# A minibinder on the edge of a HutD-family protein

The surface this binder covers is a patchwork of strands, loops and a short helical turn, mostly near the start of the target chain. The target is a HutD-family protein from Paenimyroides, possibly just one domain of it, and the 94-residue binder meets it with its second and third helices. Every structure and binding effect here is a computational prediction, with no experiment behind it.

Target sequence: MNINYTIIKKNNILPNIWDGGETFEYLIYPENSLYDKRDFLFRISVATITKVPSVFTKFKGYARFLVMLDNDLNININGKEESYTPNNVFKFDSNSDITSFTKGNDFNLMVQNNVDVNVCLVNDAIDVSVSMTFVFAKTQTKLFVNATDFILEPFDLLIIENTNSHKLTITTDKNIIIAYISKKIM

Starting binder: MRLDRFDERELERIMQQLSREFERFEERTKNMPTPLLRRLARRQFENYMKRLREAVGDRERVRELAARFRAVLPRLGEEAREMQRRRERAQQQQ

Structure prediction before any mutation:
Amino acid sequence: MNINYTIIKKNNILPNIWDGGETFEYLIYPENSLYDKRDFLFRISVATITKVPSVFTKFKGYARFLVMLDNDLNININGKEESYTPNNVFKFDSNSDITSFTKGNDFNLMVQNNVDVNVCLVNDAIDVSVSMTFVFAKTQTKLFVNATDFILEPFDLLIIENTNSHKLTITTDKNIIIAYISKKIM
Amino acid sequence: MRLDRFDERELERIMQQLSREFERFEERTKNMPTPLLRRLARRQFENYMKRLREAVGDRERVRELAARFRAVLPRLGEEAREMQRRRERAQQQQ
């Protein structure tokens, strides 16, 4: 069984500081891609928003999955007011006109359109059979991937590389964010 | 003008020191099962070098960035070693 685990911690990331907050880039793929070049297949980040209103940057050709980590999200999207809780995955076209009125921390996954990705909140267990799975901890979390145990600290990202796409059962004692991407996309 | 030149040479010295520290990190971790950590470390190194160049003339900011990178690099080294220990434990249980 060829499974590789990597934990990426927020404190090891130099944030990009901007006028309304800061962004911690955990992972961008492929390796040589850059956010500003818009040549990435997917990107995982956490943003801390300290000033509102906050206008989201449009990214044509991308879907975005956002999960609030601490506060409800109150937005205007394409002229309509909407609200999301930390228990919702907000999936949207990254080219949408969004203004947020919410300070706080959010988890973000940006993917090129046609990349097949699933993002969900898990309270107890999930089975995955894909080549790459991402587990993000909101709070200190005890987690099992089959028989392997982890203690994740708040805002840790566990990356699971499962080359042969064996079935993995992930169990958790806390609500976590799980994203997984099919092998053919990688 | 002469202040700018002194600040530029001090920045270059700091950047060279950090580059040597990063090269040692890469050498120590090259055979560990941590390619994503090494990729993160390289991206962090590149980001710190960019920020240092932008901070030329701001000595406090330059010292802050250098100290921060020097703190990050050992933490990444410990993460890499933990991943290696985890892999070694798994191999012993085969």
């Amino acid at each position: 069984m060829n499974i590789n685990y990597t934990i990426i911690k927020k404190n090891n990331i130099l944030p990009n500081i901007w006028d309304g907050g800061e962004t911690f880039e955990y992972l961008i793929y492929p390796e040589n891609s850059l956010y500003d070049k818009r040549d990435f297949l997917f990107r995982i980040s956490v943003a801390t928003i300290t000033k509102v209103p906050s206008v989201f940057t449009k990214f044509k050709g991308y879907a975005r999955f956002l999960v609030m980590l601490d506060n409800d999200l109150n937005i205007n999207i394409n002229g309509k007011e909407e609200s999301y809780t930390p228990n919702n995955v907000f999936k949207f076209d990254s080219n949408s006109d969004i203004t947020s009125f919410t300070k706080g921390n959010d988890f973000n996954l940006m993917v090129q359109n046609n990349v097949d990705v699933n993002v969900c909140l898990v309270n107890d267990a999930i089975d995955v059979s894909v080549s790459m799975t991402f587990v993000f901890a909101k709070t200190q979390t005890k987690l099992f991937v089959n028989a392997t145990d982890f203690i994740l600290e708040p805002f840790d990202l566990l990356i699971i590389e499962n080359t042969n796409s064996h079935k993995l059962t992930i169990t958790t004692d806390k609500n976590i964010i799980i994203a997984y991407i099919s092998k053919k996309i990688m | 003008m002469r202040l700018d030149r002194f600040d530029e040479r001090e920045l270059e010295r700091i950047m060279q020191q950090l580059s040597r520290e990063f090269e040692r990190f890469e050498e120590r971790t090259k055979n560990m099962p941590t390619p994503l950590l090494r990729r993160l470390a390289r991206r962090q190194f590149e980001n710190y070098m960019k920020r240092l160049r932008e901070a030329v003339g701001d000595r406090e900011r330059v010292r802050e960035l250098a100290a921060r990178f020097r703190a990050v690099l050992p933490r990444l080294g410990e993460e890499a070693r933990e991943m290696q220990r985890r892999r070694e434990r798994a191999q012993q249980q085969q």

Each design is made from, and compared with, the best so far, called the reference. Mutations are always in the binder, and target residues are identified as such.

## The helical turn and the acidic patch

Arg75 hydrogen-bonds to target Asn12 and the backbone of target Asn11, while Met83 grazes target Tyr5, Thr6 and Ile7. If p.Arg75Glu and p.Met83Phe were the only differences from the reference, would binding stay the same?

No, it is predicted to decrease. Phe83 rests against target Tyr5, but Glu75 makes no hydrogen bonds. Glutamate cannot donate one to a backbone carbonyl as arginine can, which may explain the loss.

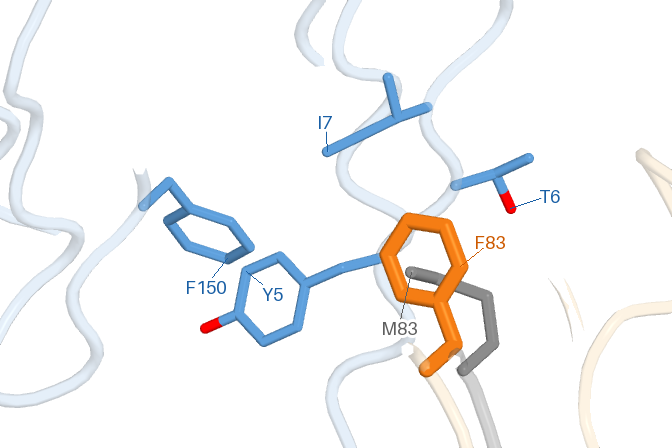
The p.Met83Phe mutation beside target Tyr5, Thr6, Ile7 and Phe150, with the old side chain gray, the new one orange and target residues blue. These views use one predicted model apiece and draw its polar contacts as dashes; the description keeps to bonds found in a majority of the models.

Leu40 lies against target Ile8. Arg43 forms a salt bridge with target Glu25 and hydrogen-bonds to the backbone of target Glu31 and Ser33. Suppose p.Leu40Met and p.Arg43Met were present: would this be a poorer binder?

No, it is predicted to be about as good, and the reference stays. Met40 still covers target Ile8, while Met43 has no lasting contact. Arg39 trades its salt bridge with target Glu31 for a backbone hydrogen bond to target Ile28, and Met83 settles on target Ile7, perhaps compensating.

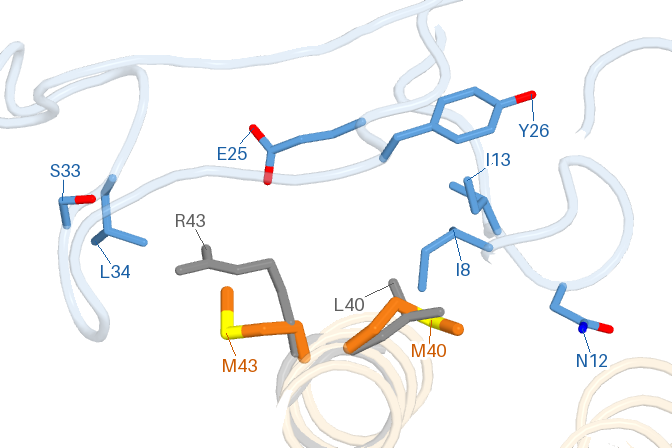
The p.Arg43Met and p.Leu40Met mutations among target Ile8, Glu25 and Ser33.

## The central loop and its neighboring strands

Gln44 touches target Ile13 and hydrogen-bonds to the backbone of target Leu14. Val72 and Leu76 rest on target Asn12, and Glu79 on target Lys9. Do p.Gln44Val, p.Val72Tyr, p.Leu76Tyr and p.Glu79Asp damage binding?

They do; predicted binding suffers badly, and no reliable bound arrangement emerges. Valine cannot replace glutamine's hydrogen bond, and the tyrosines may crowd target Asn12, but neither idea is tested alone.

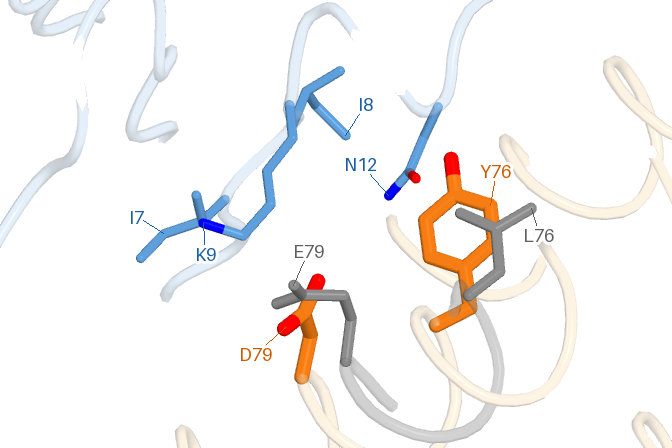
The p.Glu79Asp and p.Leu76Tyr mutations near target Lys9 and Asn12.

Leu36 nestles against target Thr6, Ile159 and Glu161, and Gln44 holds the backbone of target Leu14. Is the pair p.Leu36Lys and p.Gln44Arg neutral for binding?

No, it is predicted to be highly detrimental. The binder shifts, Lys36 lies on target Glu31 instead, and Leu40 leaves target Ile8. Arg44 keeps the backbone bond but sits close to the binder's own Arg43. That repulsion and the lost leucine packing are both plausible causes.

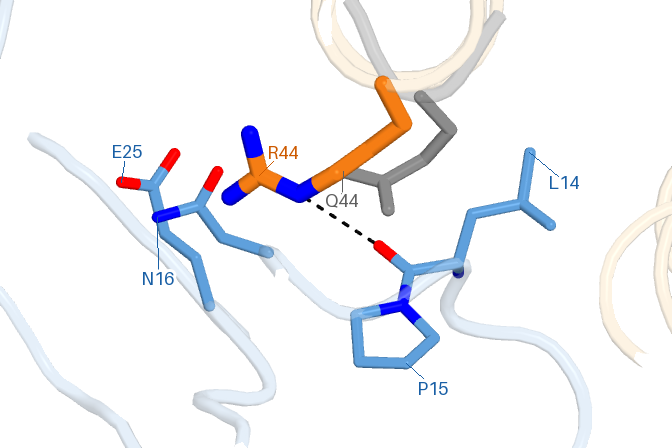
The p.Gln44Arg mutation near target Leu14 and Asn16, with the old binder laid onto the new pose.

Now take Leu36 by target Ile159, Arg43 at target Glu25, Asn47 brushing target Leu14, and Val72 on target Asn12. How do p.Leu36Val, p.Arg43Glu, p.Asn47Ser and p.Val72Leu change binding?

They erode it severely in the prediction. The binder docks differently, with Glu43 at target Ser131 and Ser165, and Ser47 at target Asp116. In the original position, Glu43 would face the like-charged target Glu25, which may help drive the move.

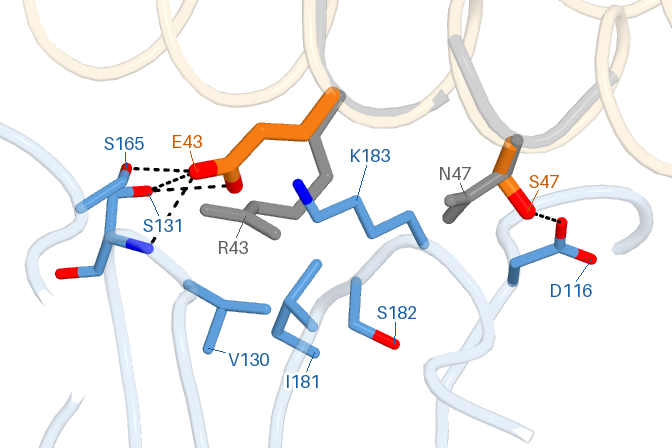
The p.Arg43Glu and p.Asn47Ser mutations near target Asp116, Ser131 and Ser165, with the old binder laid onto the new pose.

Pro33 skims target Asn4, Leu37 rests on target Thr6, and Met83 grazes the same strand. Arg68 bonds to the backbone of target Ile13 and leans on target Leu14. Are p.Pro33Trp, p.Leu37Gly, p.Arg68Tyr and p.Met83Phe a good idea or a bad one?

A bad one; predicted affinity drops. Phe83 again meets target Tyr5, but Trp33 finds no steady partner and Tyr68 loses the hydrogen bond. Gly37 and Leu36 both give up their packing on target Thr6. Glycine may also loosen the helix.

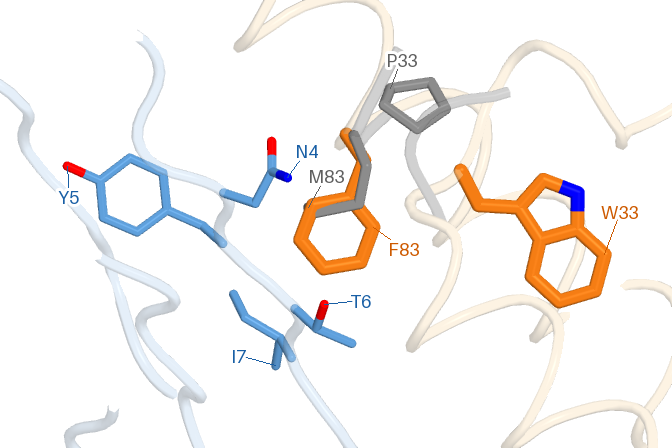
The p.Met83Phe and p.Pro33Trp mutations along target Asn4 to Ile7.

## The patch around target Ile159

Leu36 sits on target Thr6, Ile159 and Glu161, and Val72 on target Asn12. With only p.Leu36Arg and p.Val72Ile added, would binding remain the same?

No, it is computed to fall sharply. Both positions keep their partners, and Arg36 even adds a salt bridge to target Glu161, so the contacts do not explain the result. One possibility is the cost of stripping water from a charge beside target Ile159.

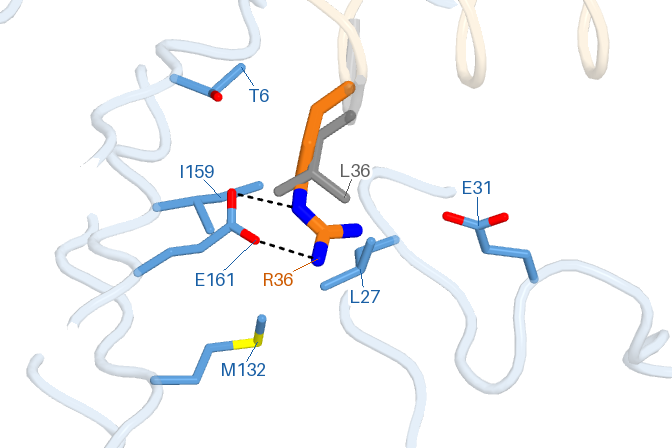
The p.Leu36Arg mutation among target Thr6, Ile159 and Glu161.

Suppose we introduce p.Leu36Phe at that patch, p.Leu65Ile where leucine grazes target Leu14, p.Val72Gly over target Asn12, and p.Glu79Lys against target Lys9. Does the binder become poorer?

Yes, much poorer by prediction. Phe36 reaches further, to target Leu27 and Met132, but Ile65 loses contact. Gly72 hardly meets target Asn12, Arg75 loses its bond to that residue, and Lys79 brings positive charge beside target Lys9. Any of these could outweigh the broader aromatic contact.

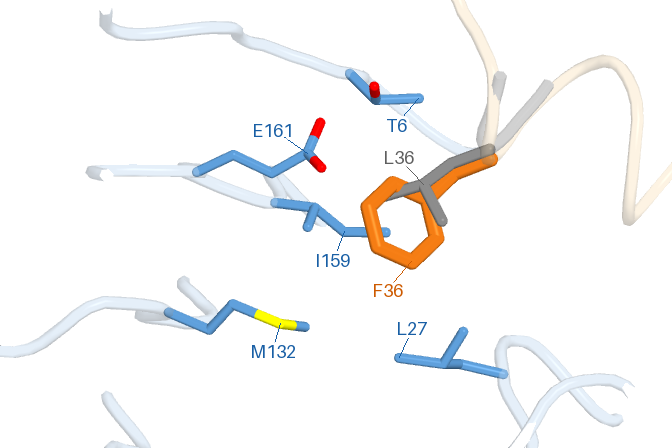
The p.Leu36Phe mutation among target Thr6, Leu27, Met132, Ile159 and Glu161.

## Around target Glu25 and Glu31

Pro35 skims target Asn4, Leu40 covers target Ile8, Arg43 pairs with target Glu25, and Glu79 lies on target Lys9. Do p.Pro35Val, p.Leu40Thr, p.Arg43Met and p.Glu79Asp harm binding?

They do; modelled binding suffers. Val35 loses touch, Met43 rests on target Ile28, and Thr40 and Asp79 keep the old partners. Since Met43 was tolerated alongside Met40, suspicion falls on the other mutations, perhaps the smaller, more polar threonine against target Ile8.

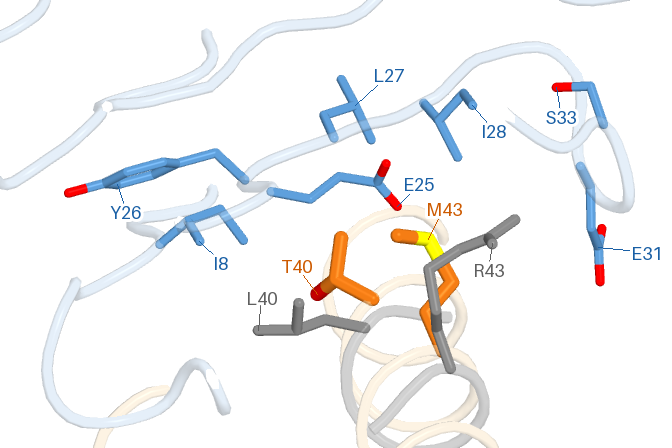
The p.Arg43Met and p.Leu40Thr mutations near target Ile8, Glu25 and Ile28.

Arg39 forms a salt bridge with target Glu31, and Leu76 rests on target Asn12. Pro35 and Leu65 only brush target Asn4 and Leu14, respectively. Are p.Pro35Phe, p.Arg39Leu, p.Leu65His and p.Leu76Ala neutral together?

No, they are predicted to be very harmful, leaving no trustworthy complex to inspect. An earlier design lost the Arg39 salt bridge without harm, so the shrunken side chain at 76 may matter more.

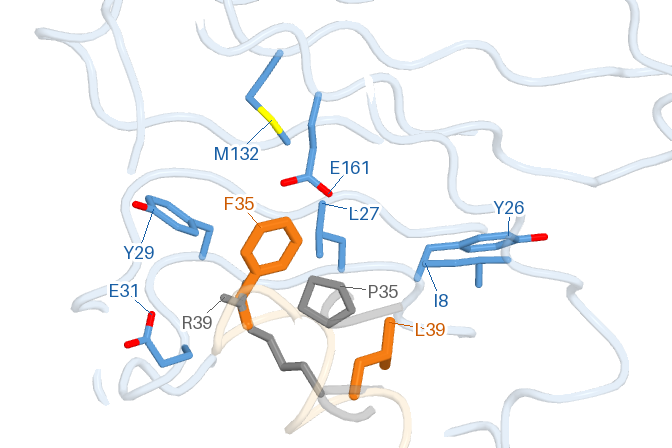
The p.Arg39Leu and p.Pro35Phe mutations near target Tyr29, Glu31 and Glu161.

Pro33 skims target Asn4, while Arg43, Arg68 and Arg75 bond to the target backbone, at Glu31 and Ser33, Ile13, and Asn11, respectively. What do p.Pro33Ala, p.Arg43Asn, p.Arg68Phe and p.Arg75His do to binding?

They weaken it in the prediction. Ala33, Asn43 and Phe68 hold no steady contacts, and His75 just grazes target Asn12. A new salt bridge from Glu79 to target Lys9 apparently cannot replace the arginines' long reach.

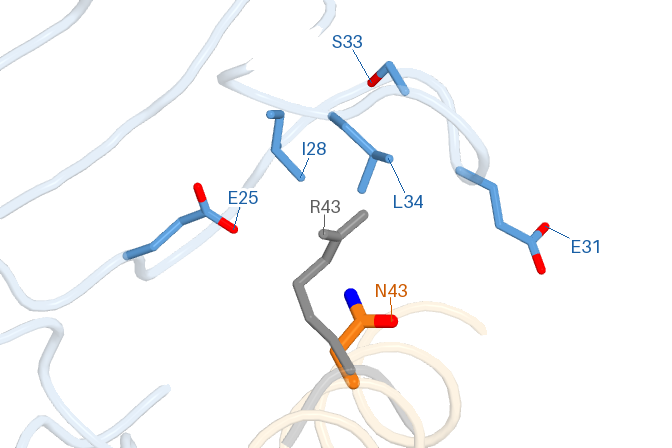
The p.Arg43Asn mutation near target Glu25, Glu31 and Ser33.

## Over target Leu14

Asn47 brushes target Leu14, and Arg51 lies on it while bonding to target Asn16. Arg68 holds the backbone of target Ile13, and Glu79 touches target Lys9. Good idea or bad: p.Asn47Ser, p.Arg51Gln, p.Arg68Lys and p.Glu79Ser?

Neither, really; predicted binding holds steady and the reference stays. Gln51 still covers target Leu14 and Ser47 still brushes it, but Lys68 disengages and Ser79 only grazes target Asn12. The lost contacts seem dispensable in this combination.

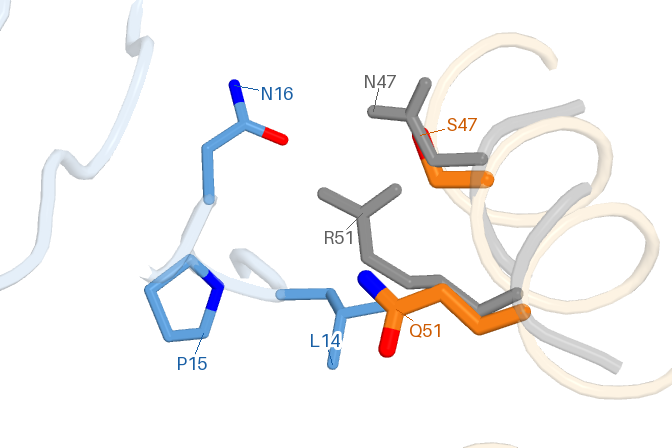
The p.Arg51Gln and p.Asn47Ser mutations beside target Leu14, Pro15 and Asn16.

Arg51 spans target Leu14 and Asn16, and Val72 rests on target Asn12. If p.Arg51Val and p.Val72Leu were the only changes, would binding be unchanged?

No, it is predicted to increase, and this design becomes the reference. Val51 keeps the packing on target Leu14 without the hydrogen bond, and Leu72 stays on target Asn12. Leucine favors helices more than valine and may fit better, though it also appeared in the design that docked elsewhere. The credit cannot be divided.

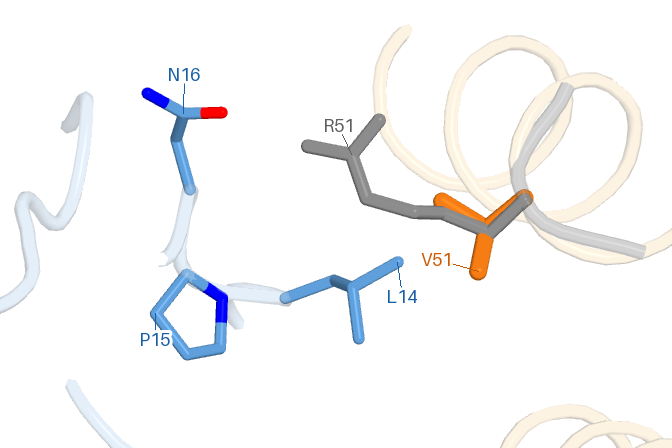
The p.Arg51Val mutation beside target Leu14, Pro15 and Asn16.

## Along the first strand

Leu76 lies on target Asn12, while Arg86 touches target Phe150 and bonds to the backbone of target Asp149. Suppose this reference gains p.Leu76Ala and p.Arg86Trp: is it a poorer binder?

Yes, far poorer by prediction. Trp86 keeps the old contacts and spreads onto target Tyr5, Ile7 and Thr148, but Ala76 scarcely reaches target Asn12. Lost packing at 76 is the likelier cause, although tryptophan is not cleared.

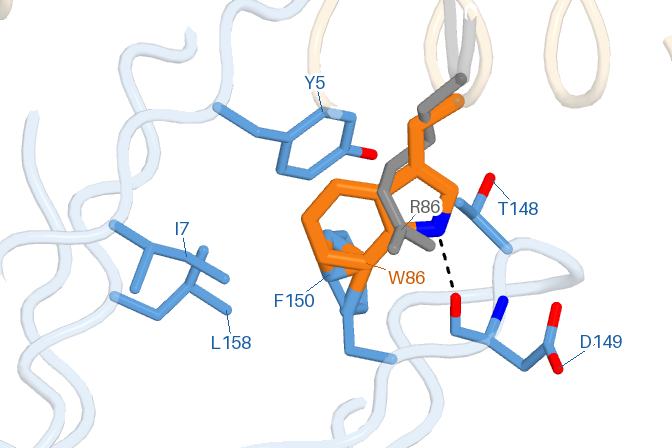
The p.Arg86Trp mutation among target Tyr5, Ile7, Thr148, Asp149 and Phe150.

Arg43 pairs with target Glu25, Gln44 holds target Ile13 and Leu14, Leu76 covers target Asn12, and Met83 now lies on target Ile7. Do p.Arg43Tyr, p.Gln44Thr, p.Leu76Trp and p.Met83Trp damage binding?

They do, heavily, and the prediction offers no dependable complex. The large rings may not fit, and threonine may be too short to replace glutamine.

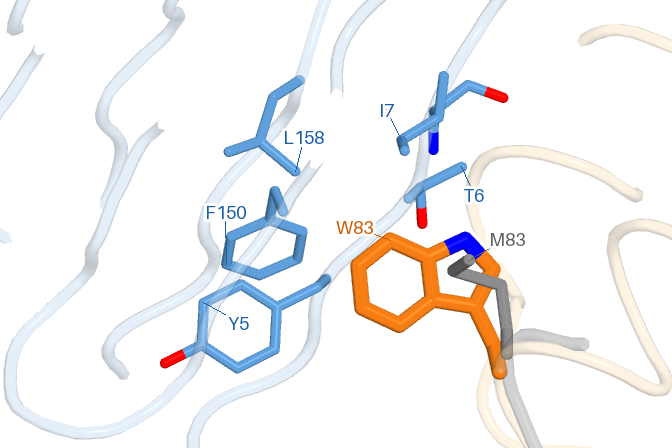
The p.Met83Trp mutation near target Tyr5, Thr6, Ile7 and Phe150.

Arg39 pairs with target Glu31, Val51 rests on target Leu14, Met83 lies on target Ile7, and Ala90 has no steady partner. Are p.Arg39Thr, p.Val51Gln, p.Met83Glu and p.Ala90Leu neutral for binding?

No, they are predicted to be beneficial, and all are carried forward. Thr39 touches target Glu31 without a salt bridge. Gln51 keeps its packing and bonds to the backbone of target Pro15, Glu83 bonds to target Thr6, and Leu90 covers target Tyr5 and Thr148. The added hydrogen bonds and longer nonpolar footprint probably contribute, though no mutation is isolated.

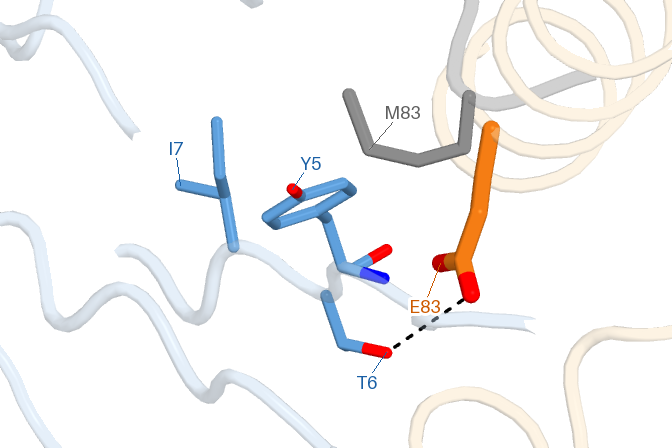
The p.Met83Glu mutation beside target Tyr5, Thr6 and Ile7.

## What this surface asks of a binder

That design is the best overall, with a confidently modelled interface and better predicted binding than the start. Relative to the start, it carries p.Arg39Thr, p.Arg51Gln, p.Val72Leu, p.Met83Glu and p.Ala90Leu.

Final binder: MRLDRFDERELERIMQQLSREFERFEERTKNMPTPLLRTLARRQFENYMKQLREAVGDRERVRELAARFRALLPRLGEEAREEQRRRERLQQQQ

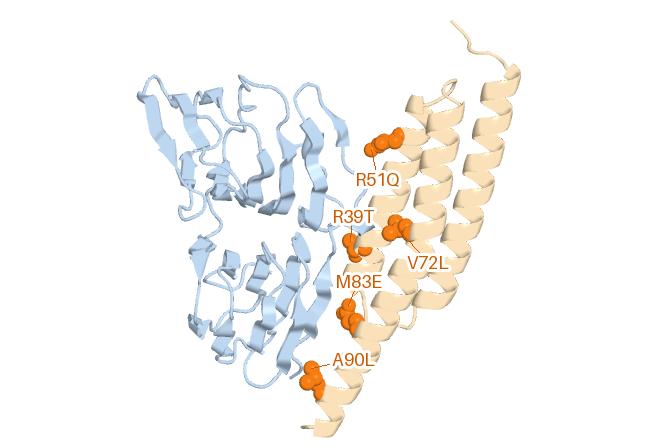
The whole final complex, with the target pale blue, the binder pale orange and side chains that differ from the start as orange spheres.

The predictions favor keeping Leu36 on target Thr6 and Ile159, Gln44 at the backbone of target Leu14, and Leu76 on target Asn12. Every design altering one of these fares far worse, though always with other mutations present. They also favor Arg75 as a donor to target Asn11 and Asn12, and leucine or methionine at 40 over target Ile8. Arg43 suits target Glu25 but can be replaced in at least one setting.

Around that core, the predictions favor Gln51 over target Leu14, Leu72 on target Asn12, Glu83 at target Thr6 and Leu90 on target Tyr5. They argue against charge at 36, acid at 43, lysine facing target Lys9, and glycine in the contacting helices. Added aromatic rings never feature in an improved design, even when they touch more of the target.